Nanobody side chains at the surface of Rpo3

The target is Rpo3, a subunit of the DNA-directed RNA polymerase of Pyrobaculum islandicum. The site consists mostly of beta strands, with neighboring helical and loop residues, and mixes hydrophobic side chains with charged ones.

Target sequence: MPKATIVEKTPLFLKAVIEGAYPSLVNSIRRVIISELPVMAIDYVVIVSNTSVMYDEMLAHRLGLVPLTTPLQALPPIEDCETGLVDPSECTVRLMLQINAESDKIVYSGDLVSERPDVVPVYKDIPIVKLVKGQSIILEAYAKLGRAKEHAKWQAALASYYYYPRIKVLDEKCKEECKDICKELTNPFECTFNKAWTCRDICGDRLIVEWDRYKYVFWVESFGNYDVETALREAFRILKKKFSDFITTLTQKAGSLVETKV

Starting nanobody sequence: QVQLVETGGGLVQPGGSLRLSCTASGFTFSDYAMNWVRQAPGKGLEWLSRISGSGGSTMYADSVKGRFTISRDNAKNTLYLQMNSLQPDDTAVYFCARTTTREWSKTGILVYYMDYWGQGTQVTVSS

A model of the two together, with the target as the first chain:
């Protein structure tokens, strides 16, 4: 059974030591976090009026990059939205932008007014466009759940791992010689696996790098759509569903059953 | 030769009702979502409502929700706005406008426009 020991945890960042897992499992979780976690992002806009200096497609592009809070527990699973099991309106959130400039001003992400108070800009101070007196922007922005594998605007988090290094320093002069790469040679959370090997190149036989092929340092950084705990729970849910679907295909004549259910 | 012609505006007393019509020609009406937008004297445009091409989905601005009802008759190529409980603040020129169909986009964000507008019909709410 894999073991995880928490090294660092904040709402948006987690670092842990993972033991007793194959590299394929750890890399599968990393890939799901990077490319498959669902988040809300603006997918299309309906422009009523835009008299700003920014053309409509660029305005829409900047709006699409505004990260939105994503209450996964209150939204249908993205799979149900994609298959039509739920009404499309349950999977879409409207945000309004209605600004008539009475003086020169900057339109910020926080000027978006959402129909759902739990789906709003993560950061309210992202500048979108400057308006001069008399200019206006009136539009509706429609957000939906999506995944980074379809488009980068839906990226929820970064994740990576490295083998847990165990470093033996045979000559204390290595610490000074490698200080620009690793401040603490024996700290596996600062002197990562790759950094340790770089130091090994400098120090030669005076530095020994050992590792266990089933022991890793794993980290996750959320972009704020939801916290890291939520990101991890969703990543495991997705991975479990992938294995469950694969087993179903192998154990049934899924072709005929799947074709007749569509 | 897309044409949109609004009718049904006029003078009404506060608390009164009006029904606006927008007759469409020159395109397949049922393929397009349609909108009502107004412009009060000396003010900018205000979007009020949209209805899908089939009529199955409607949306309203908060300022008119509960008082205004958008509808369409695709057999008659006509869009309607039923306006109830009218107040002096509702005095404006009312336009119908067509939303474009989807255009493909290289940026990954779809942009829809209101590409054709009627000439507008004046609604005045005054005692």

None of these binders has been made or assayed, so all structures and binding effects are computed. Numbering runs sequentially along each chain, without an antibody scheme. Each design is compared with its parent, the best design up to that point.

What happens on changing Leu110 to Gln in the binder's CDR3 loop? The substitution is predicted to be tolerated, and the parent stays. Both residues form backbone-to-backbone hydrogen bonds with target Asp43 and Val45 and rest against target Tyr44. Such strand-like pairing does not directly involve the side chain, which may explain why a polar one serves equally well.

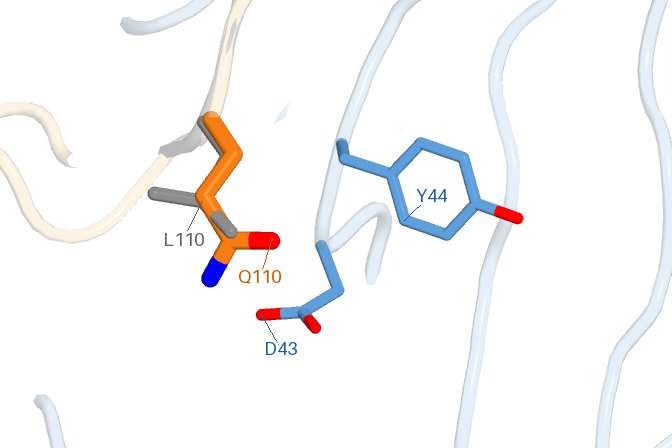
Leu110 to Gln is shown with the old side chain in gray, the new one in orange, and target Asp43 and Tyr44 in blue. Only one of the repeated predictions is pictured each time, with dashes for its possible hydrogen bonds; only those that persist from model to model count as bonds in the text.

How does Leu110 to Met compare? Predicted affinity is about the same, so leucine remains. Methionine preserves the backbone pairing but loses the contact with target Tyr44, suggesting that this contact contributes little.

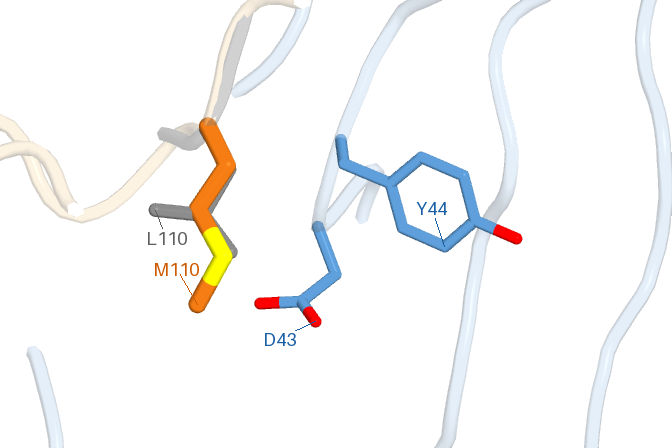
Leu110 to Met is shown beside target Asp43 and Tyr44.

What does Leu110 to Lys do? Predicted binding is slightly stronger, and this design becomes the parent. Lysine makes the same backbone bonds and touches target Tyr44 as leucine does, so the contacts do not explain the gain. Attraction to the negatively charged target Asp43 is one possibility.

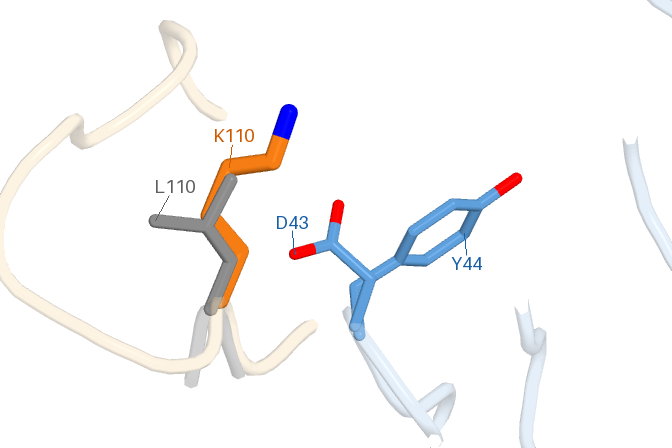
Leu110 to Lys is shown with target Asp43 and Tyr44.

Further along CDR3, what follows from Met114 to Val? Predicted binding is essentially unchanged, and methionine stays. Either residue lies against target Val48 and pairs its backbone with target Ile47, so a shorter hydrophobic side chain appears sufficient.

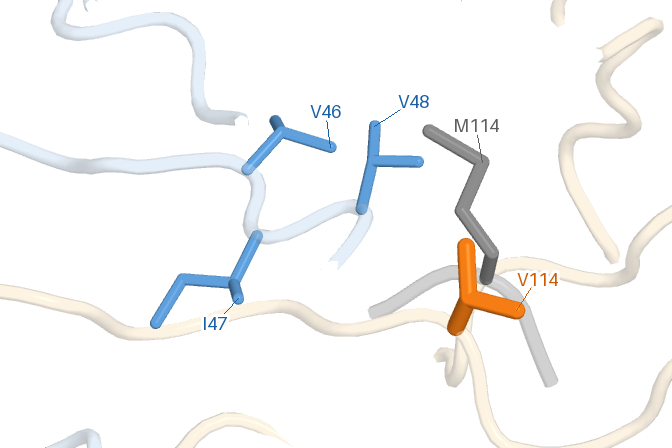
Met114 to Val is shown near target Val46, Ile47 and Val48.

In the binder's CDR2, how does Met59 to Asp fare? It is predicted to be tolerated, without a gain, and is not carried forward. Methionine's packing against target Arg94 gives way to a salt bridge with that residue and a hydrogen bond to target Tyr142. The aspartate also sits near target Glu140, and repulsion between the two acids may cancel the benefit.

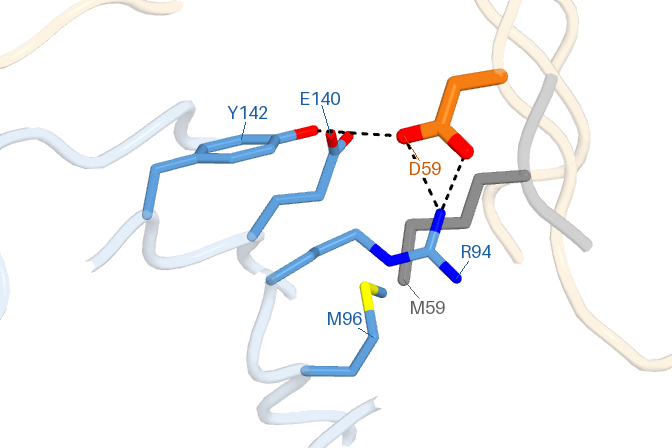
Met59 to Asp is shown among target Arg94, Met96, Glu140 and Tyr142.

What about Met59 to Trp? This design is a better predicted binder and becomes the parent, with Lys110 retained. Where methionine touches target Arg94, tryptophan lies against target Tyr142. Its broad ring plausibly covers more of the strand surface without bringing another negative charge near target Glu140.

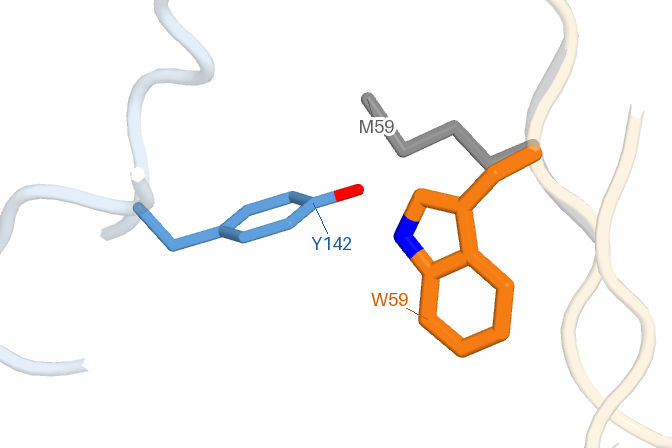
Met59 to Trp is shown beside target Tyr142, with the old binder overlaid on the new pose.

What is the effect of Met114 to Ala in CDR3? Predicted affinity hardly moves, and the parent stays. Alanine gives up the contact with target Val48 and gains a backbone bond with target Ile47, while contacts elsewhere shift in both directions. The methionine side chain therefore seems dispensable.

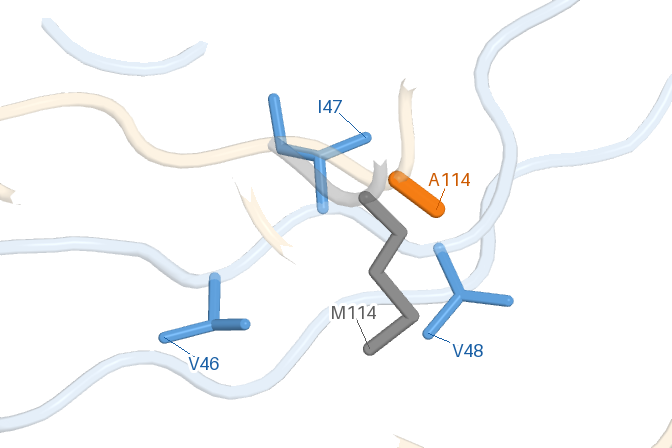
Met114 to Ala is shown with target Val46, Ile47 and Val48.

How does the same position respond to Met114 to Phe? Predicted binding is weaker, so the substitution is dropped. The ring reaches target Val46 as well as Val48, but binder Val37 loses touch with target Val48, and binder Trp104 with target Glu57. Fitting the ring may cost more in the surrounding interface than its added packing repays.

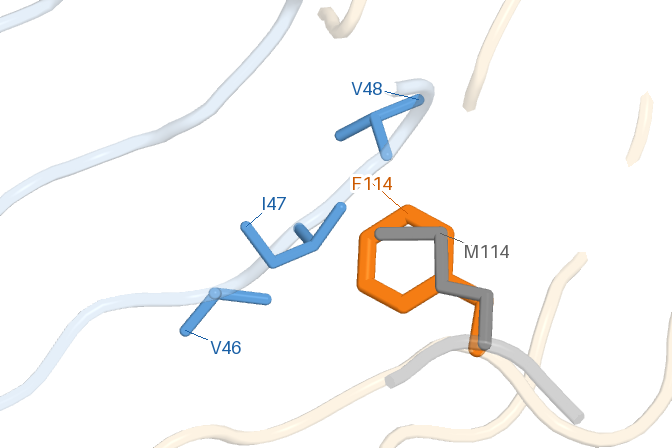
Met114 to Phe is shown against target Val46, Ile47 and Val48.

What comes of Val111 to Lys, also in CDR3? Predicted affinity is far lower, and valine stays. Valine touches target Val45 and Glu57. Lysine keeps both contacts, reaches target Asp56 and Ala60, and forms a salt bridge with Glu57. The cost of stripping water from its charge in a partly hydrophobic spot may outweigh that bridge. Binder Gly108 also loses a backbone hydrogen bond to target Lys153.

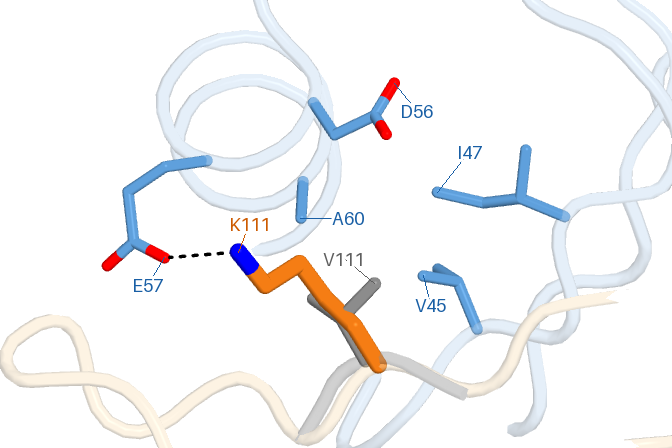
Val111 to Lys is shown among target Val45, Ile47, Asp56, Glu57 and Ala60.

One residue along, what does Tyr112 to Pro do? It is predicted to be severely damaging and is not kept. Tyrosine lies against target Tyr44 and Val46 while its backbone pairs with target Val45 and Ile47. The proline design cannot be placed reliably on the target, so its contacts are unknown. Proline lacks both an aromatic ring and a backbone NH, and probably disrupts packing and pairing together.

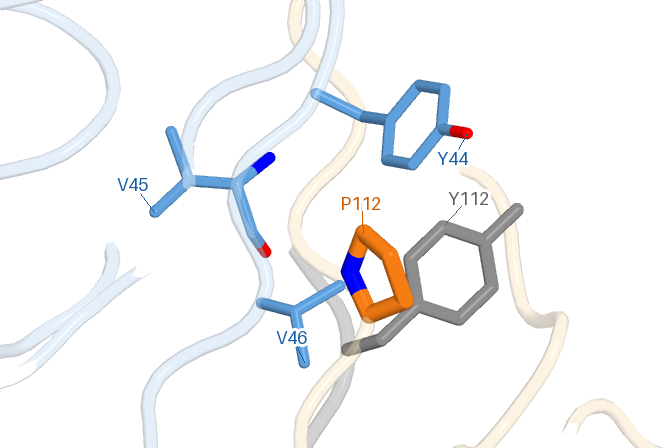
Tyr112 to Pro is shown with target Tyr44, Val45 and Val46.

How does the binder fare with Met114 to Tyr? Predicted affinity is far higher, and this design becomes the parent. Tyrosine keeps methionine's contact with target Val48, adds target Val46 and Glu140, and hydrogen bonds to Glu140. Phenylalanine, tried in the same parent, lacks only the hydroxyl, which points to this polar group as the likely source of the advantage.

The wider interface shifts too. Binder Ser57 and Thr58 gain hydrogen bonds to target Arg94, and binder Leu45 gains one to target Asn100, while the framework's Val37 and Trp47 lose some packing.

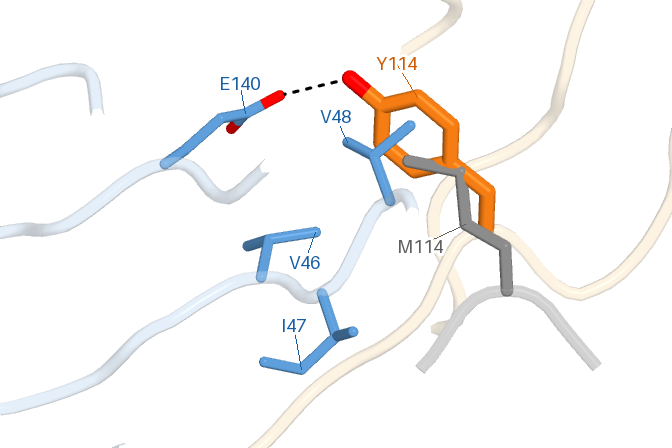
Met114 to Tyr is shown with target Val46, Ile47, Val48 and Glu140.

What results from Lys110 to Tyr in CDR3? The design is a far poorer predicted binder, so lysine remains. In this parent, lysine forms a salt bridge with target Asp43 alongside its backbone pairing and its contact with target Tyr44. No dependable bound structure emerges with tyrosine. Lost charge alone is an unlikely cause, since leucine, glutamine and methionine do nearly as well as lysine in earlier designs. The bulky, rigid ring may fit poorly.

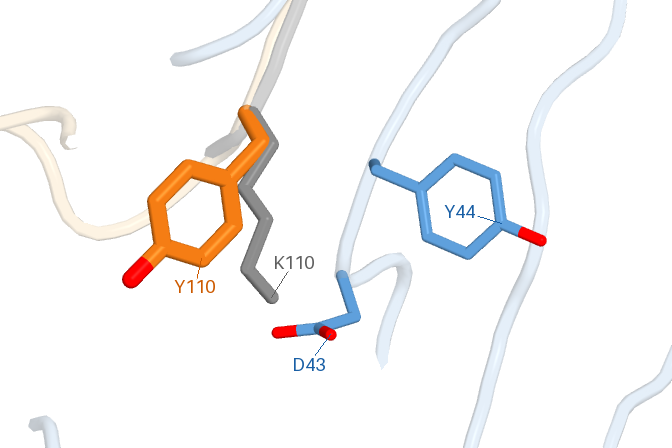
Lys110 to Tyr is shown next to target Asp43 and Tyr44.

And what of Val111 to Tyr at the neighboring position? Predicted binding stays about level, and the parent is retained. Tyrosine keeps the contact with target Glu57 and trades target Val45 for Ile47, Asp56 and Ala60. There seems to be room for a large neutral residue, supporting the idea that lysine's difficulty here is its charge.

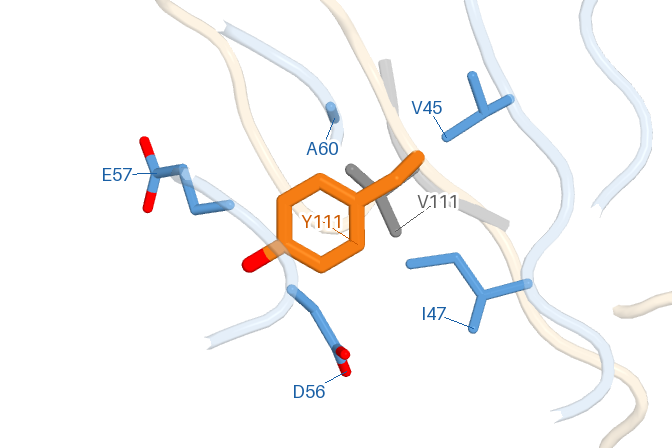
Val111 to Tyr is shown among target Val45, Ile47, Asp56, Glu57 and Ala60.

At the base of CDR3, what does Thr99 to Leu bring? Predicted binding is much weaker, and threonine stays. Both residues touch target Val46, so the local contact does not explain the drop. Elsewhere, despite some new contacts, binder Leu45, Trp47 and Ser57 lose hydrogen bonds to target Asn100, Gln98 and Arg94, respectively. The larger leucine may alter how the nanobody sits.

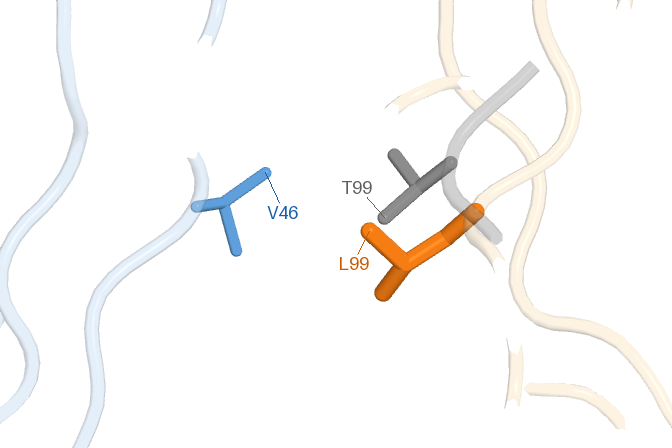
Thr99 to Leu is shown beside target Val46.

The best design overall combines Leu110 to Lys, Met59 to Trp and Met114 to Tyr. It is a far better predicted binder than the start, and its interface is modelled with confidence.

Final nanobody sequence: QVQLVETGGGLVQPGGSLRLSCTASGFTFSDYAMNWVRQAPGKGLEWLSRISGSGGSTWYADSVKGRFTISRDNAKNTLYLQMNSLQPDDTAVYFCARTTTREWSKTGIKVYYYDYWGQGTQVTVSS

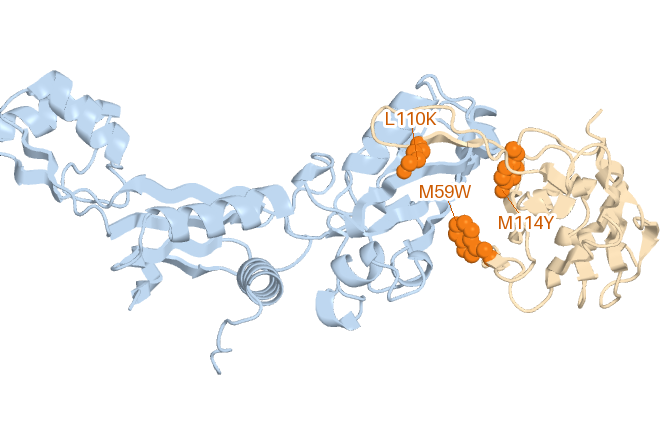
The whole final complex is shown with the target in pale blue, the binder in pale orange, and the substituted side chains Trp59, Lys110 and Tyr114 as orange spheres.

The predictions favor a binder whose CDR3 pairs like an extra strand with the target, joining the backbone of binder positions 110 and 112 to target Asp43, Val45 and Ile47. Along that stretch they favor a flexible side chain at 110, with a slight preference for lysine, a neutral residue such as valine or tyrosine at 111, and tyrosine retained at 112. The largest predicted gain comes from binder Tyr114, which covers target Val46 and Val48 while hydrogen bonding to Glu140.

In CDR2, the favored Trp59 spreads over target Arg94, Leu95, Met96 and Glu140 in the final model, while binder Arg50 forms a salt bridge with target Glu140. The predictions argue against leucine in place of binder Thr99, and against tyrosine at 110, lysine at 111, proline at 112 and phenylalanine at 114.